# Nanobody design review: a RelE/ParE family toxin

The nanobody covers a surface of this type II toxin-antitoxin system RelE/ParE family toxin formed by the N-terminal segment, a loop bearing aromatic residues, and neighboring strands.

Target sequence: MVWKSKNVRIIFKDDAKISYKRLNAIVKDQKSKNTNKSFEISLLNSIEQKISILKTNPFYGDNISKKIIPEKYDVSNLWRMEITGYWRMLYAIEGTDIEIICFILDILDHDSYNKIFRYRKR

Starting nanobody: QVQLQESGGGLVQAGGSLRLSCAASGTISRITNTGWYRQAPGKERELVAGITILDITLYADSVKSRFTISRDNAKNTVYLQMNSLKPEDTAVYYCAAETGGPDYREYWGQGTQVTVSS

All structures and binding outcomes here are computed, not measured. Numbering is sequential along each chain and follows no antibody scheme. Every replacement is in the nanobody, and each step is compared with the working design, the best so far.

## 1. p.Gly100Ser

For the p.Gly100Ser variant, predicted affinity stays about level. CDR3's Gly100 only grazes the target's Phe59 and Tyr60. Serine also brushes Gly61 and Trp79 but gains no firm contact, and it is not kept.

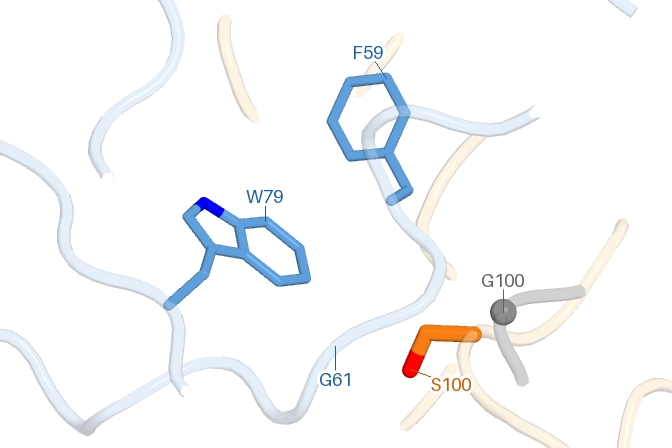
Position 100 with p.Gly100Ser near target Phe59, Gly61 and Trp79, with the old side chain gray, the new one orange and target residues blue. Each close-up shows one of several predicted models, with close polar atoms joined by dashes; only those that persist from model to model count as bonds in the text.

## 2. p.Tyr104Thr

Flag on p.Tyr104Thr: possible no-op for predicted affinity. This CDR3 tyrosine skims target Met1 and Asn57, and threonine skims only Asn57. The binder's Gly101 gains a backbone hydrogen bond with target Phe59, while its Tyr37 loses packing on Met1. These changes may offset each other, and tyrosine stays.

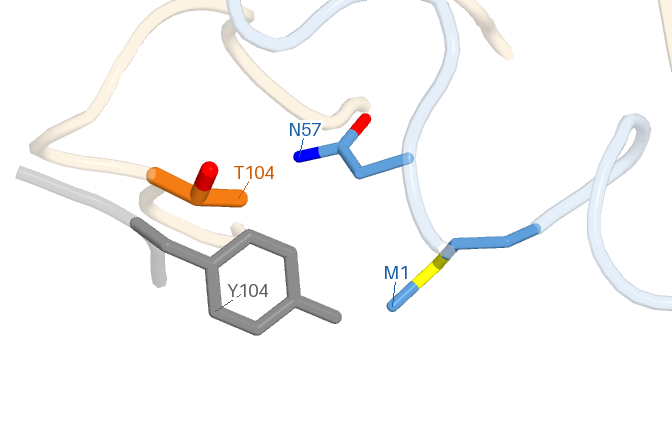
The p.Tyr104Thr replacement with target Met1 and Asn57.

## 3. p.Gly101Ile

The call on p.Gly101Ile is strongly unfavorable for predicted binding. Gly101 in CDR3 makes a backbone hydrogen bond with target Tyr60, whereas the variant cannot be placed reliably. A β-branched side chain may restrict the loop's shape, though no contacts are available to confirm this.

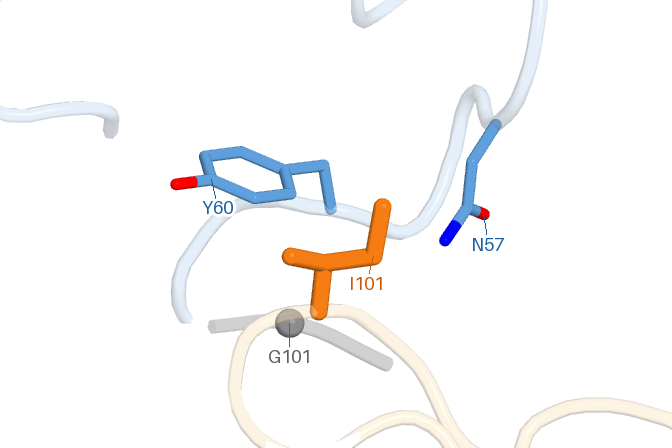
The p.Gly101Ile replacement with target Asn57 and Tyr60.

## 4. p.Glu98Gln

With p.Glu98Gln, predicted affinity falls. CDR3's Glu98 rests against target Met1 and Trp3, and the variant's binding position is uncertain. Glutamine keeps the shape but removes the charge, suggesting that the acid matters. Glutamate stays.

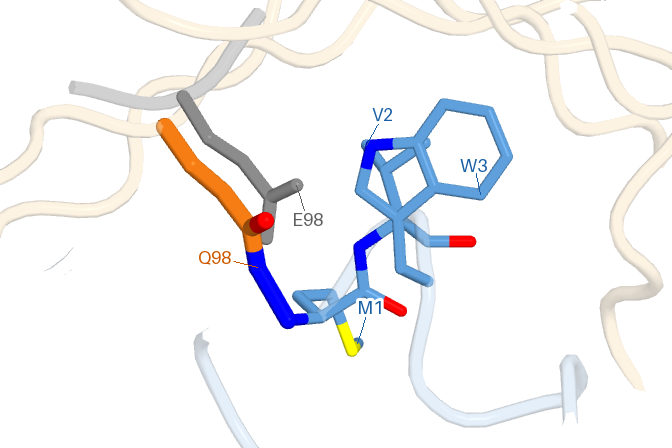
The p.Glu98Gln replacement with target Met1, Val2 and Trp3.

## 5. p.Asn33Phe

Flag on p.Asn33Phe: a large predicted affinity gain. In CDR1, Asn33 lies against target Val2 and Trp3; phenylalanine lies against Trp3 and Lys4, and the nanobody shifts. The binder's Leu47 and Leu58 now meet Lys4, and Glu98 forms a salt bridge with it, while Tyr37 and Glu106 lose their packing on Met1.

An aromatic ring plausibly suits both the tryptophan and the lysine's hydrocarbon stem. This becomes the working design.

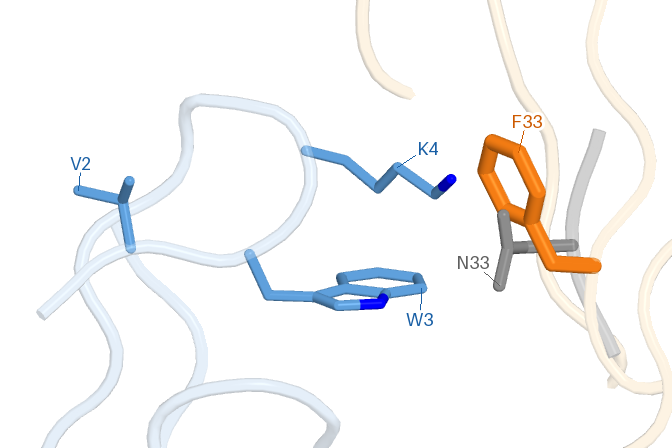
The p.Asn33Phe replacement with target Val2, Trp3 and Lys4.

## 6. p.Leu54Phe

For predicted binding, p.Leu54Phe proves strongly unfavorable. CDR2's Leu54 nestles among target Phe59, Asn77 and Ile93. Phenylalanine keeps these partners and adds Trp79, while the binder's Ile56 reaches Lys6 and Gly101 bonds to the Phe59 backbone. The added contacts do not explain the loss, but a rigid ring may fit poorly here. Leucine stays.

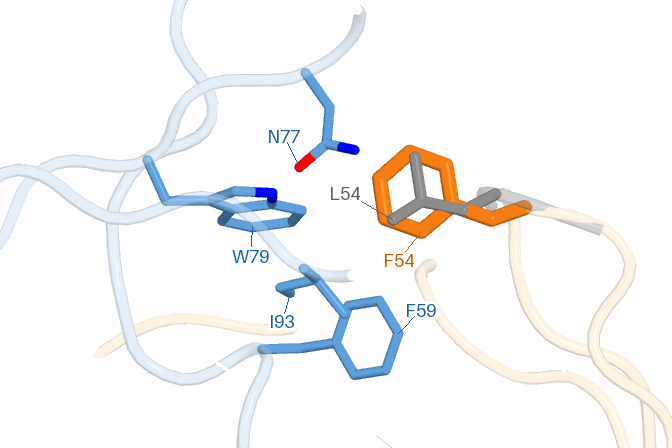
The p.Leu54Phe replacement with target Phe59, Asn77, Trp79 and Ile93.

## 7. p.Gly50Tyr/p.Leu58Trp

For the p.Gly50Tyr/p.Leu58Trp variant, predicted affinity rises. Both positions are in CDR2. Gly50 has no consistent partner, whereas tyrosine presses against target Trp3 and Lys4 and hydrogen-bonds to the Lys4 backbone. Position 58 moves from target Lys4 and Lys6 to Ser5 and Lys6. The binder's Ile56 gains contact with Lys6, and Leu47 leaves Lys4.

The rings appear to fill space along the N-terminal segment, though their contributions cannot be separated. Both enter the working design.

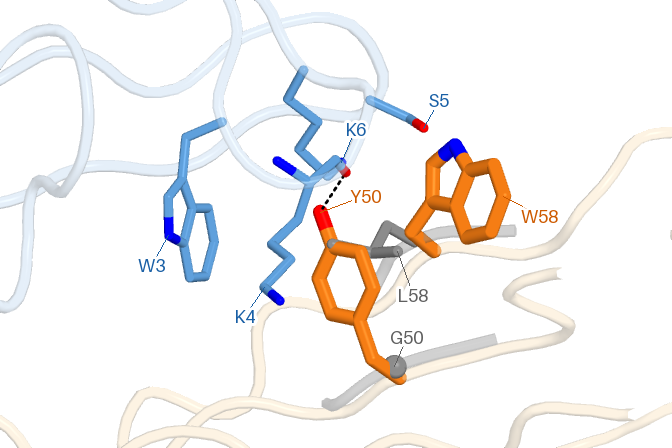
The p.Gly50Tyr/p.Leu58Trp pair with target Trp3, Lys4, Ser5 and Lys6.

## 8. p.Tyr50Ile/p.Glu98Thr

Flag on p.Tyr50Ile/p.Glu98Thr: a large predicted affinity loss. No dependable placement emerges. Isoleucine lacks the hydroxyl that bonds to the target's Lys4 backbone, and threonine cannot form a salt bridge with that lysine. Either could be responsible, and neither is kept.

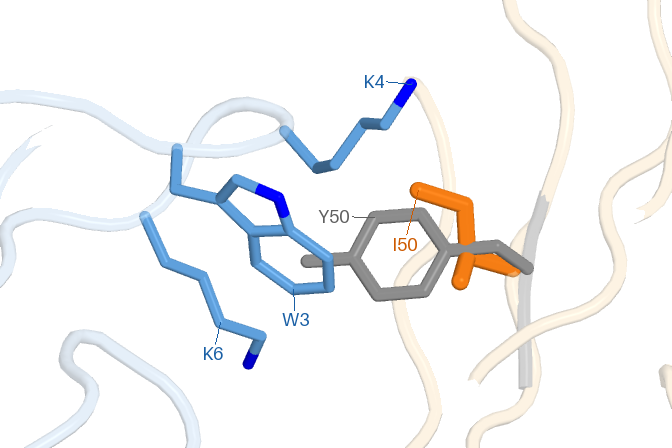
The p.Tyr50Ile replacement with target Trp3, Lys4 and Lys6, the variant overlaid on the earlier design's pose.

## 9. p.Gly101Phe/p.Pro102Gly

The call on p.Gly101Phe/p.Pro102Gly is unfavorable for predicted binding. Gly101 bonds to the backbones of target Phe59 and Tyr60; phenylalanine keeps the Phe59 bond and meets Asn63 and Trp79. At position 102, proline's packing on Tyr60 gives way to a backbone hydrogen bond. The binder also loses Thr32's contact with Trp79 and Tyr37's hydrogen bond to Lys4.

Glycine may loosen CDR3, but this pair does not isolate the cause. It is set aside.

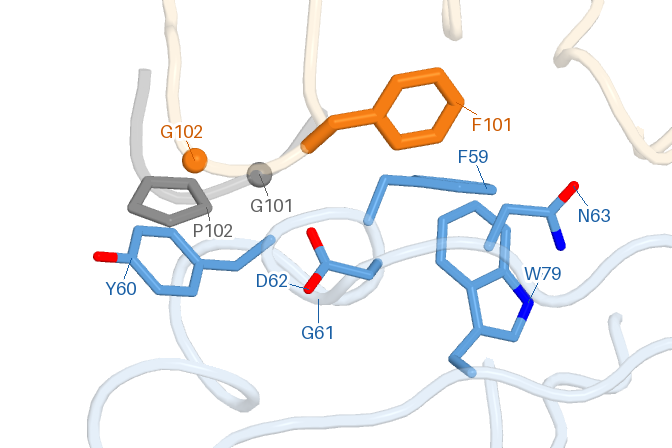
The p.Gly101Phe/p.Pro102Gly pair with target Phe59, Tyr60, Gly61, Asp62, Asn63 and Trp79.

## 10. p.Phe33Ile/p.Tyr50Asp

With p.Phe33Ile/p.Tyr50Asp, predicted affinity falls sharply. Ile33 still meets target Trp3 and Lys4, but Asp50 merely brushes Lys4 and Lys6, losing tyrosine's packing and hydrogen bond. The binder's Tyr37 loses its bond to Lys4, and Thr57 and Trp58 release Lys6, although Ile56 reaches target Thr96 and Ile100. Nearby lysines are apparently not enough to make a short acid useful, and the pair is dropped.

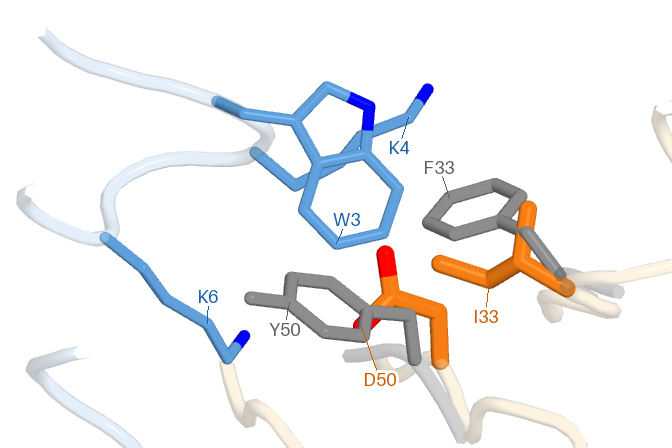
The p.Phe33Ile/p.Tyr50Asp pair with target Trp3, Lys4 and Lys6.

## 11. p.Glu98Asp

Flag on p.Glu98Asp: possible no-op for predicted affinity. The shorter acid keeps the salt bridge with target Lys4, although the binder's Tyr37 loses its hydrogen bond there. Charge seems to matter more than length. Glutamate remains.

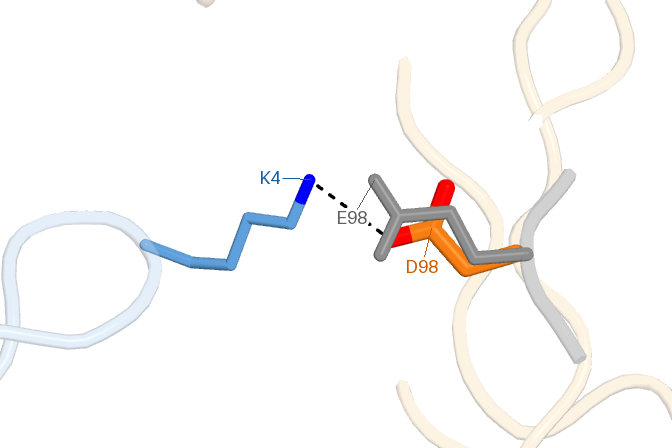
The p.Glu98Asp replacement with target Lys4.

## 12. p.Phe33Tyr/p.Tyr50Thr

Predicted binding responds very unfavorably to p.Phe33Tyr/p.Tyr50Thr. Tyr33 preserves the contacts with target Trp3 and Lys4, but Thr50 has no lasting partner. The binder's Tyr37 loses its bond to Lys4, and Ile53 leaves Phe59.

The pair is dropped. As in steps 8 and 10, removing Tyr50 accompanies a large loss, which implicates it, although it is never replaced alone.

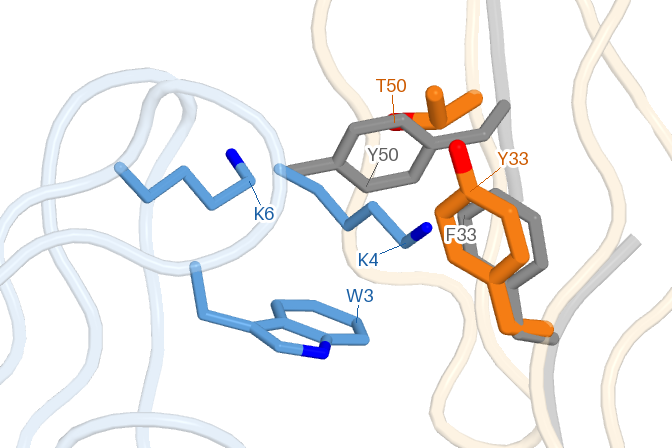
The p.Phe33Tyr/p.Tyr50Thr pair with target Trp3, Lys4 and Lys6.

## 13. p.Leu54Ser

For the p.Leu54Ser variant, predicted affinity falls steeply. Where leucine fits against target Phe59, Asn77 and Ile93, serine only grazes Phe59, Asn77 and Trp79. The nanobody shifts, and its Tyr37 loses the bond to Lys4. A small polar group probably leaves this largely hydrophobic site underfilled, so leucine stays.

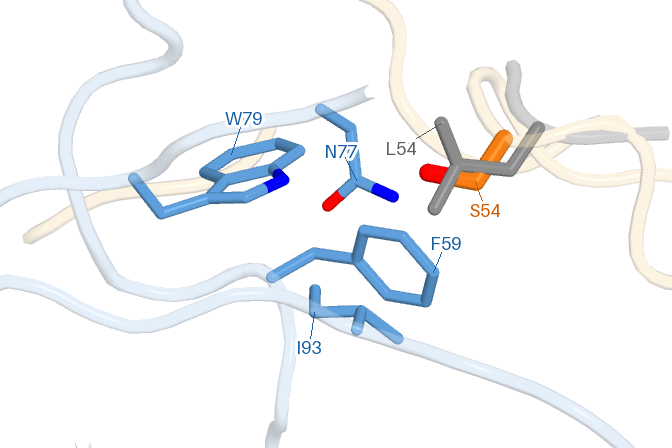
The p.Leu54Ser replacement with target Phe59, Asn77, Trp79 and Ile93.

## 14. p.Thr57Asn

Flag on p.Thr57Asn: little predicted change in affinity. This CDR2 position hydrogen-bonds to target Lys6 through its backbone, which asparagine does equally. Threonine is retained.

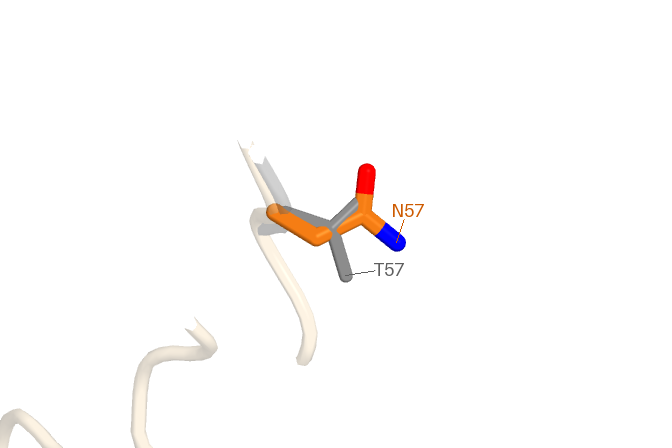
The p.Thr57Asn replacement, with no target residue close enough to draw.

## 15. p.Thr57Phe

The call on p.Thr57Phe is neutral for predicted binding. The backbone bond to target Lys6 persists, and the ring finds no partner, suggesting that this side chain contributes little. Threonine again stays.

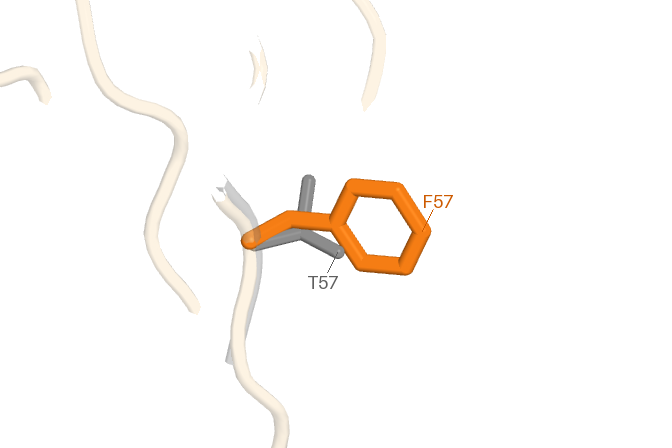
The p.Thr57Phe replacement, with no target residue near enough to show.

## 16. p.Gly101Phe

For the p.Gly101Phe variant, predicted affinity rises. Glycine's backbone bonds with target Phe59 and Tyr60 give way to ring packing against Asp62. The binder's Tyr104 takes over from Pro102 against Tyr60 and hydrogen-bonds to its backbone, while Leu54 gains contact with Trp79.

Step 9 differs only by also replacing Pro102, so proline seems to support this arrangement, perhaps by stiffening the loop. Unlike isoleucine in step 3, phenylalanine is not β-branched, though the surrounding design also differs. Phe101 joins the working design.

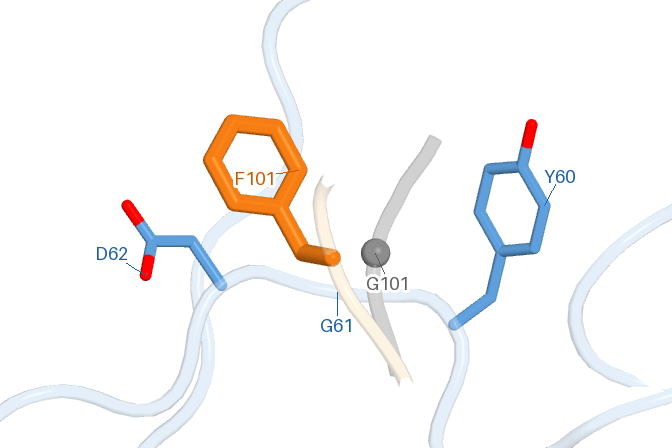
The p.Gly101Phe replacement with target Tyr60, Gly61 and Asp62.

## 17. p.Leu54Phe

Flag on p.Leu54Phe in this newer background: a predicted affinity loss. Leucine touches target Phe59, Asn77, Trp79 and Ile93. Phenylalanine keeps Asn77 and Trp79 and reaches Asn63, but gives up Phe59 and Ile93. As in step 6, the ring seems a poorer fit, and leucine stays.

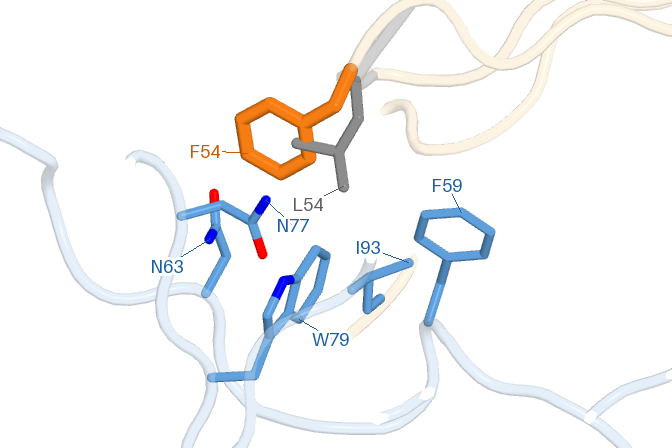
The p.Leu54Phe replacement with target Phe59, Asn63, Asn77, Trp79 and Ile93.

## What the predictions favor

The best design comes from step 16 and carries p.Asn33Phe/p.Gly50Tyr/p.Leu58Trp/p.Gly101Phe. Its interface is confidently modelled, and its predicted binding is far better than at the start.

Final nanobody: QVQLQESGGGLVQAGGSLRLSCAASGTISRITFTGWYRQAPGKERELVAYITILDITWYADSVKSRFTISRDNAKNTVYLQMNSLKPEDTAVYYCAAETGFPDYREYWGQGTQVTVSS

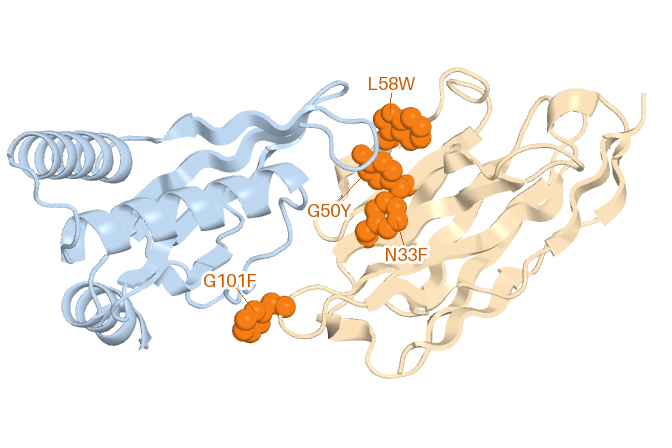
The final complex, with the target pale blue, the binder pale orange and side chains that differ from the start as orange spheres.

Along the target's Trp3 to Lys6 segment, the predictions favor aromatic binder residues: Phe33, and Tyr50 and Trp58 as a pair. They also favor an acid at 98, either glutamate or aspartate, to meet Lys4. Position 57 contributes its backbone and tolerates both replacements tried.

At the target's Phe59, Asn77, Trp79 and Ile93, they favor the medium-sized aliphatic Leu54, flanked by the binder's Thr32, Thr52 and Ile53. Against target Tyr60 and Asp62, they favor Phe101 with Pro102 retained and Tyr104 alongside.

The predictions argue against smaller, nonaromatic residues at 50, a neutral residue at 98, serine or phenylalanine at 54, isoleucine at 101, and glycine at 102 beside Phe101.